The target is a DnaA N-terminal domain-containing protein from Bacteriovoracales, and the sequence used here may be just one domain of it. The site is mostly helical, mixing hydrophobic and aromatic side chains with polar and charged ones.

Target sequence: MGYSTKQAEDRLKRSINHRLKEILNTERDNPVLKAQHSWSIVSEQLRFILGEEVHRQWFQKAKPLVLNNKILILQTHSTFAAQWINTHYQELVENLLKSQDRNLSCFFIAPKKTTRKSHFCSK

The binder is a nanobody (VHH) that starts as: QVQLQESGGGLVQAGGSLRLSCAASGTTFNILAMGWYRQAPGKERELVASIYNNGLIIYADSVKGRFTISRDNAKNTVYLQMNSLKPEDTAVYYCAVHKILNRRTGRLRPYWGQGTQVTVSS

Numbering runs sequentially along each chain, without an antibody scheme. Each step makes one or more replacements in the running best and is compared with it. Both the structures and the effects on binding are computational predictions and have not been measured experimentally.

## Step 1: L32I

L32I, in the nanobody's CDR1 loop, ranks far higher than the start and becomes the running best. The starting design has no reliable placement on the target, whereas I32 now rests against target I49. Isoleucine is about as hydrophobic as leucine but branches closer to the backbone, so the benefit probably comes from shape.

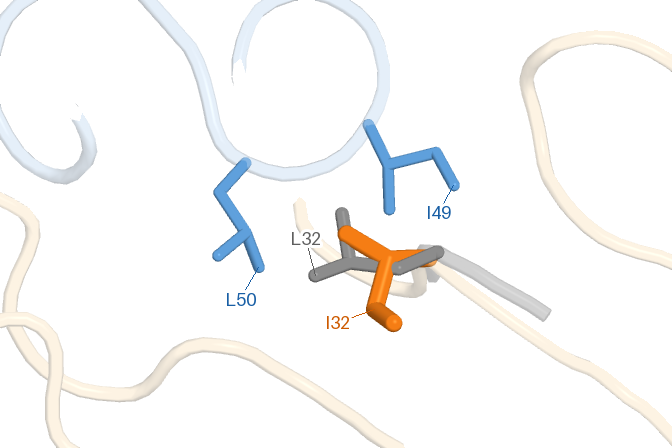
L32I beside target I49 and L50, with the old side chain in gray, the new one in orange and target residues in blue. The close-ups each come from a single predicted structure, whose polar contacts are dashed; some don't hold up in repeat predictions, and the text doesn't count them.

## Step 2: L108S

With L108S in CDR3, the design is predicted to bind far worse, and leucine stays. L108 lies against target Y89, while the serine variant has no convincing bound arrangement. This version of the loop seems to depend on that hydrophobic contact.

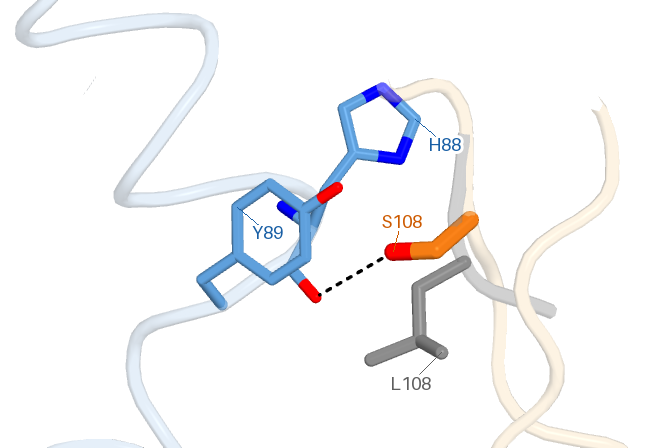
L108S near target H88 and Y89.

## Step 3: L56Y

The CDR2 replacement L56Y ranks lower and is dropped. Tyrosine keeps leucine's contacts with target L96 and S99 and adds a hydrogen bond to S99, so the contacts do not explain the decline.

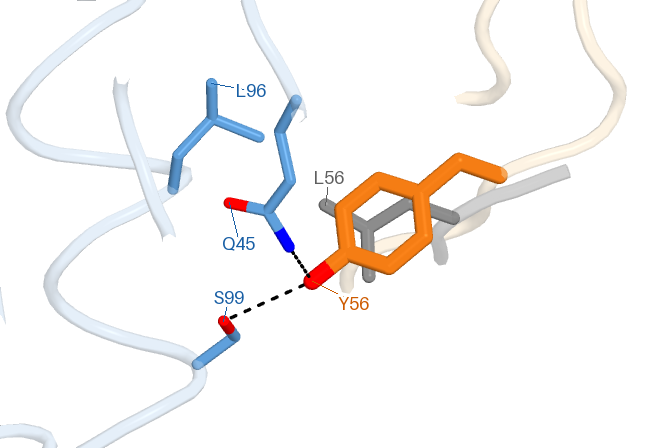
L56Y with target Q45, L96 and S99.

## Step 4: Y52I

Y52I, also in CDR2, ranks far lower and is discarded. Y52 nestles against target I49 and L92 and hydrogen-bonds to N95. With isoleucine, the nanobody loses its well-defined placement. Hydrophobic character alone appears insufficient without tyrosine's ring and hydroxyl.

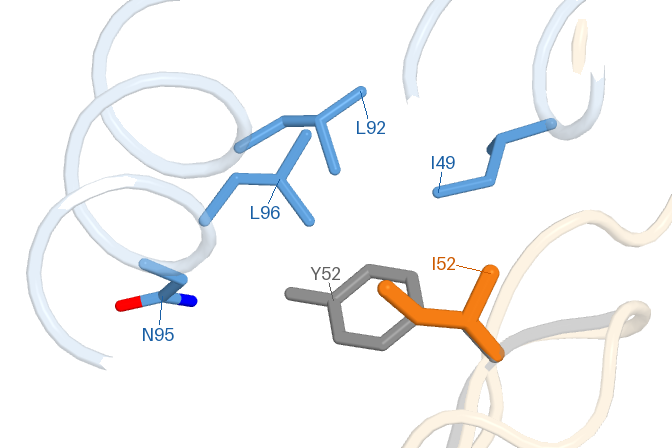
Y52I laid onto the earlier design's pose, with target I49, L92, N95 and L96.

## Step 5: P110K

P110K in CDR3 is predicted to bind better and joins the running best. Proline makes no consistent contact with the target, but lysine forms a salt bridge with target E91. Its long, positively charged side chain likely puts an idle position to use.

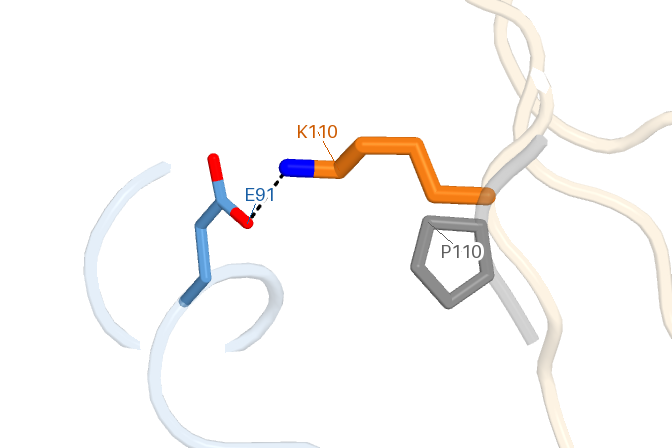
P110K next to target E91.

## Step 6: T105L/R107N/L108S

Together, the CDR3 replacements T105L/R107N/L108S rank higher, and all three are carried forward. Position 105 keeps its backbone hydrogen bond to target W58. N107 touches target W84, as arginine did, and also H88. S108 retains the contact with target Y89 and adds hydrogen bonds to H88, involving the backbones of both residues.

Elsewhere, nanobody H98 gains a hydrogen bond to the backbone of target H88 and a contact with Y89, while the backbone of nanobody G106 bonds to target W84.

No single replacement can take the credit. The serine that ranks far lower in step 2 now has different neighbors, including K110, which suggests that its value depends on the surrounding loop.

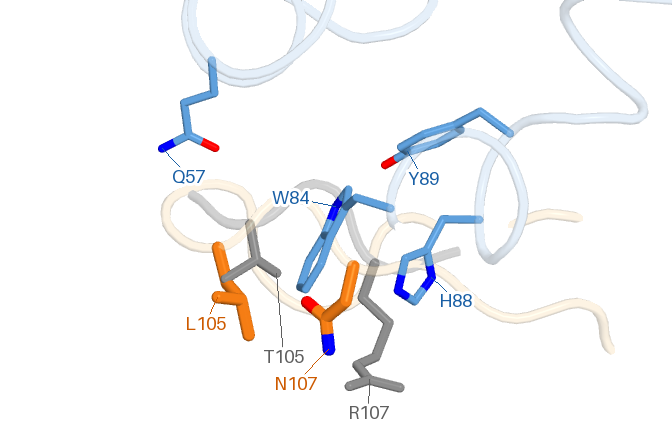
T105L and R107N with target Q57, W84, H88 and Y89.

## Step 7: I100R/L105P/G106R

Another CDR3 trio, I100R/L105P/G106R, is predicted to bind far worse and is set aside. In the running best, I100 touches target L50, the L105 backbone bonds to target W58, and the G106 backbone bonds to target W84 and Y89. The variant has no dependable binding geometry.

Proline removes a backbone hydrogen-bond donor, and the arginines put charge and bulk where a hydrophobic residue and a glycine sat. Any of these could be responsible.

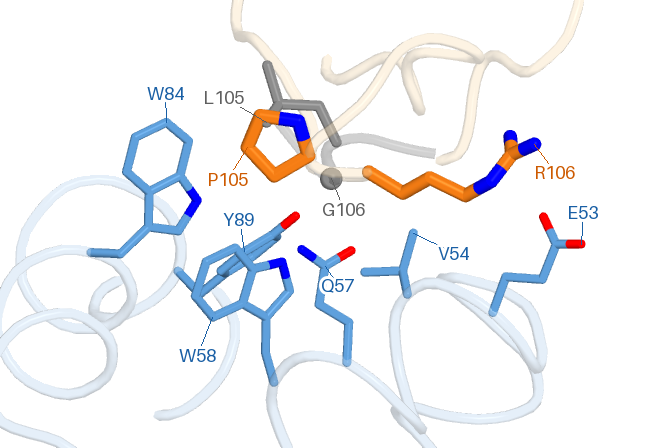
G106R and L105P with target E53, V54, Q57, W58, W84 and Y89.

## Step 8: R103Y

With R103Y in CDR3, the design ranks lower, so arginine remains. R103 hydrogen-bonds to the backbone of target L50, whereas tyrosine only grazes target E53 and V54. The stiffer ring apparently gives up a specific bond for little in return.

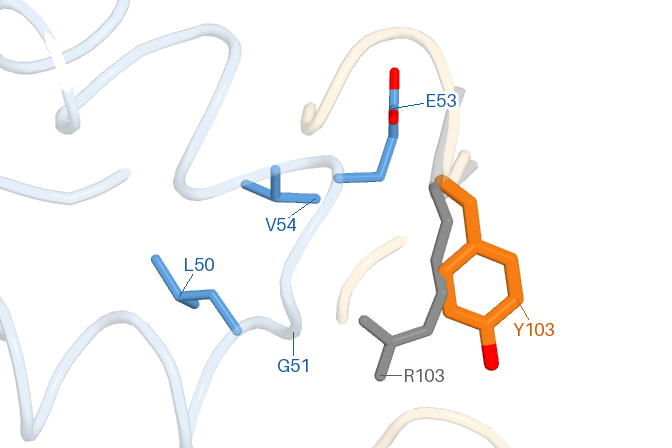
R103Y beside target L50, G51, E53 and V54.

## Step 9: R104N

Next door, R104N ranks about the same, leaving the running best unchanged. Both side chains merely brush target E53 and Q57, consistent with a position at the edge of the interface. Nanobody L56 picks up a contact with target S99, without evident benefit.

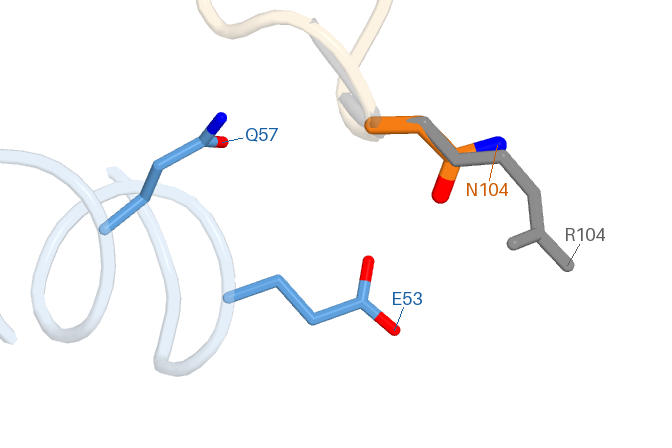
R104N near target E53 and Q57.

## Step 10: S108Q

S108Q in CDR3 is predicted to bind far worse and is not kept. Glutamine still meets target Y89 and bonds to the backbone of H88, but its own backbone bond to H88 is gone. Nanobody H98 loses target H88 and Y89, and nanobody G106 loses target W84. A new contact between nanobody I58 and target N95 does not compensate. The longer side chain may push the loop out of position.

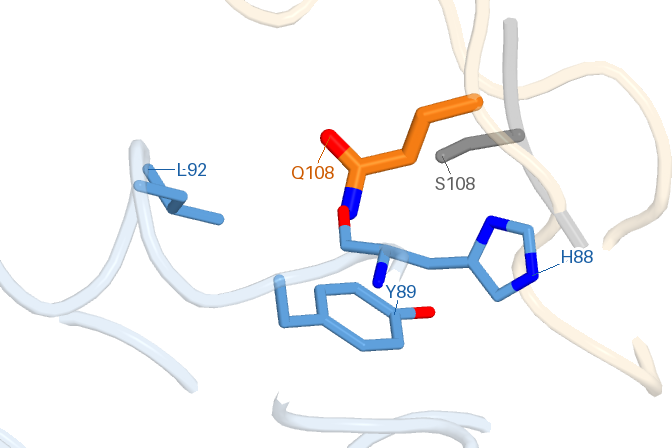
S108Q with target H88, Y89 and L92.

## Step 11: I32S

Back in CDR1, I32S ranks far lower, and isoleucine is retained. I32 sits against target I49 and L50, while serine makes only glancing contact with these and L92. It is probably too small and polar to cover this hydrophobic patch.

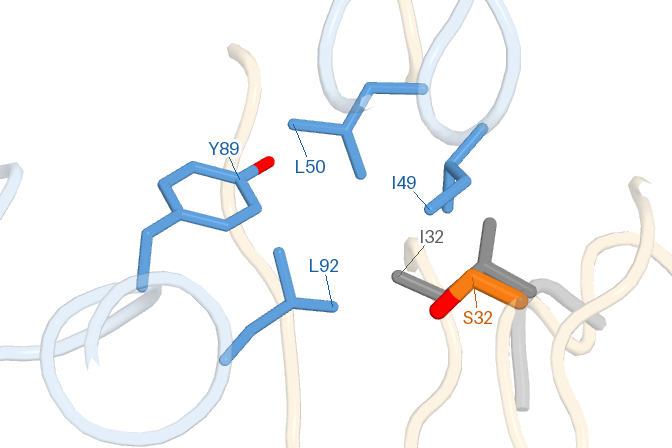
I32S among target I49, L50, Y89 and L92.

## Step 12: S108D

The CDR3 replacement S108D ranks lower and is dropped. Aspartate touches and hydrogen-bonds to target H88, but lacks serine's backbone-mediated bonds and its contact with target Y89. As with glutamine, nanobody H98 loses target H88 and Y89, and nanobody G106 loses target W84. Two different side chains disturbing the same network suggests that serine's small size suits this version of the loop.

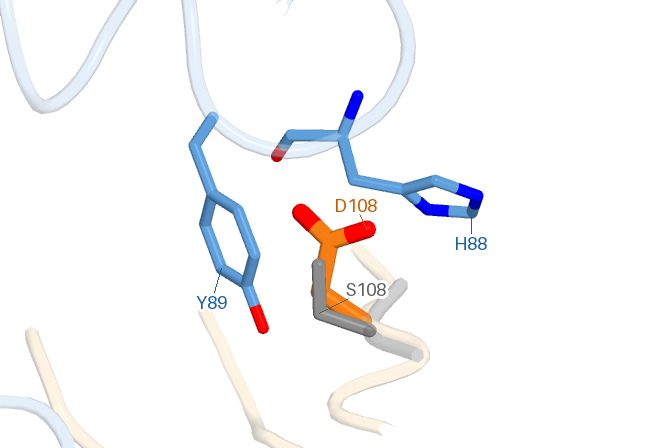
S108D next to target H88 and Y89.

## Step 13: G106F

With G106F in CDR3, the nanobody is predicted to bind far worse, so glycine stays. Phenylalanine adds contacts with target E53, V54 and Q57 and keeps the backbone bond to Y89. Nanobody L56, I100 and L105 also gain contacts, with target S99, Y89 and W58 respectively.

However, the backbone bond to target W84 disappears, as do nanobody H98's contacts with target H88 and Y89 and nanobody R103's bond to target L50. The extra packing seems a poor trade for a loop shape that glycine allows.

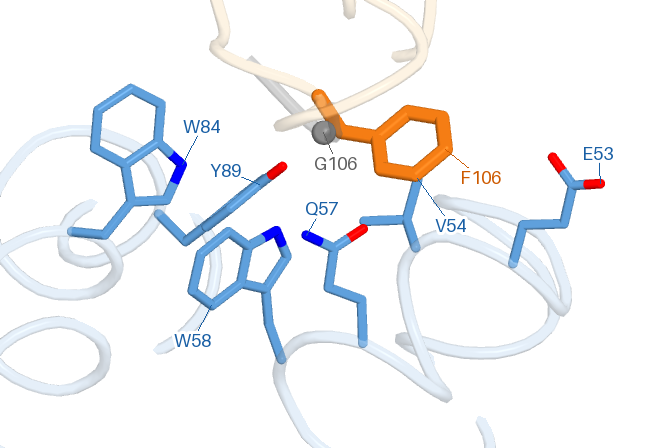
G106F with target E53, V54, Q57, W58, W84 and Y89.

## Step 14: I100E

I100E in CDR3 ranks far lower and is discarded. Glutamate touches target L50 as isoleucine does, but placing a charge against a hydrophobic side chain is likely costly. Nanobody R104 gains a salt bridge with target E53, while nanobody R103 and G106 lose their bonds to target L50 and W84 respectively.

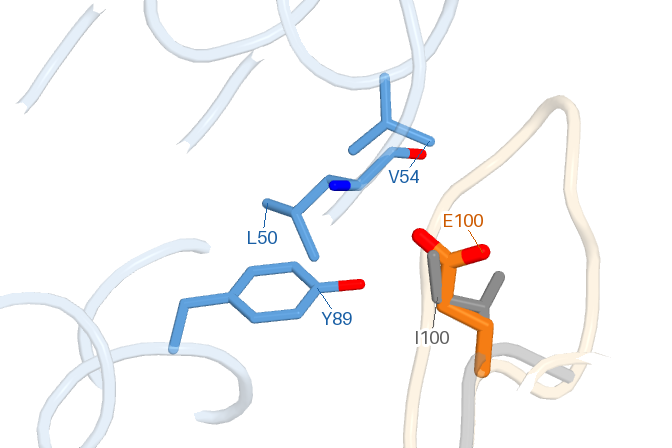
I100E beside target L50, V54 and Y89.

## Step 15: Y52E

In CDR2, Y52E is predicted to bind far worse, and the running best stands. Tyrosine's contacts with target I49, L92 and N95 give way to an uncertain placement of the whole nanobody. Glutamate can accept hydrogen bonds, but presumably cannot replace a ring against hydrophobic residues.

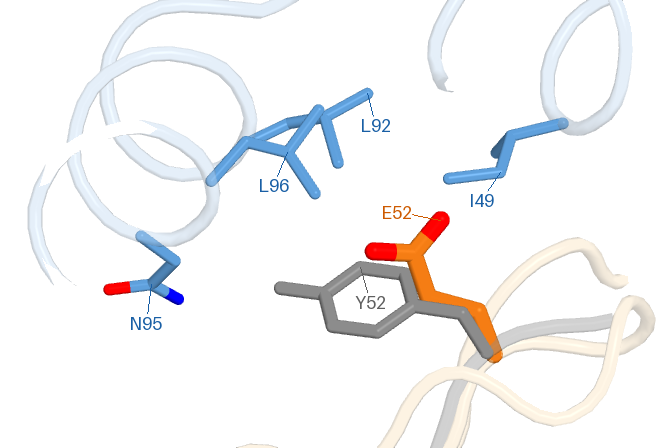
Y52E laid onto the earlier design's pose, with target I49, L92, N95 and L96.

## Step 16: Y52R

Y52R brings the opposite charge and ranks far lower, so tyrosine remains. Again, no credible bound arrangement replaces the one engaging target I49, L92 and N95. Hydrophobic, acidic and basic substitutes all fare poorly, suggesting that the site favors an aromatic ring paired with a hydrogen-bonding tip.

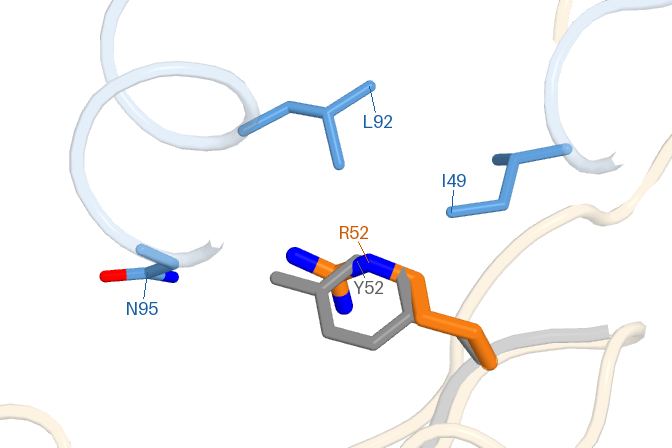
Y52R laid onto the earlier design's pose, with target I49, L92 and N95.

## What the predictions favor

The overall best is the design from step 6, carrying L32I/T105L/R107N/L108S/P110K. It is predicted to bind far better than the start, with a confidently modeled interface.

Final sequence: QVQLQESGGGLVQAGGSLRLSCAASGTTFNIIAMGWYRQAPGKERELVASIYNNGLIIYADSVKGRFTISRDNAKNTVYLQMNSLKPEDTAVYYCAVHKILNRRLGNSRKYWGQGTQVTVSS

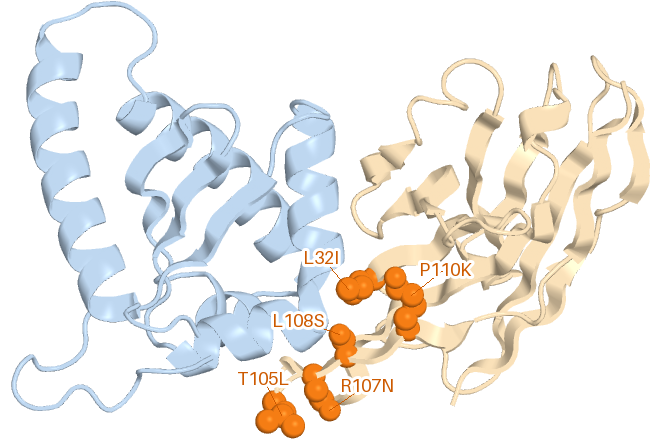
The whole final complex, with the target in pale blue, the nanobody in pale orange and side chains that differ from the start as orange spheres.

The predictions favor hydrophobic cover for target I49, L50 and L92, supplied by isoleucines at nanobody positions 32 and 100 and tyrosine at 52, which also bonds to target N95. Nanobody N53 and N54 add contacts around target I49, though neither is varied here.

Along target W58, W84, H88 and Y89, the predictions favor a CDR3 rich in backbone hydrogen bonds, with glycine at 106 and, alongside L105 and N107, serine at 108. Nanobody H98 supports this network, and R103 bonds to the target's L50 backbone. Lysine at 110 pairs with target E91. The unvaried framework residues Y37 and D61 engage target E91 and R102 respectively.

The models disfavor serine at 32, charge at 52 or 100, loss of the ring at 52, and larger side chains at 106 or 108 in the final loop. Added contacts tend not to pay when they displace the hydrogen bonds that hold CDR3 against the target.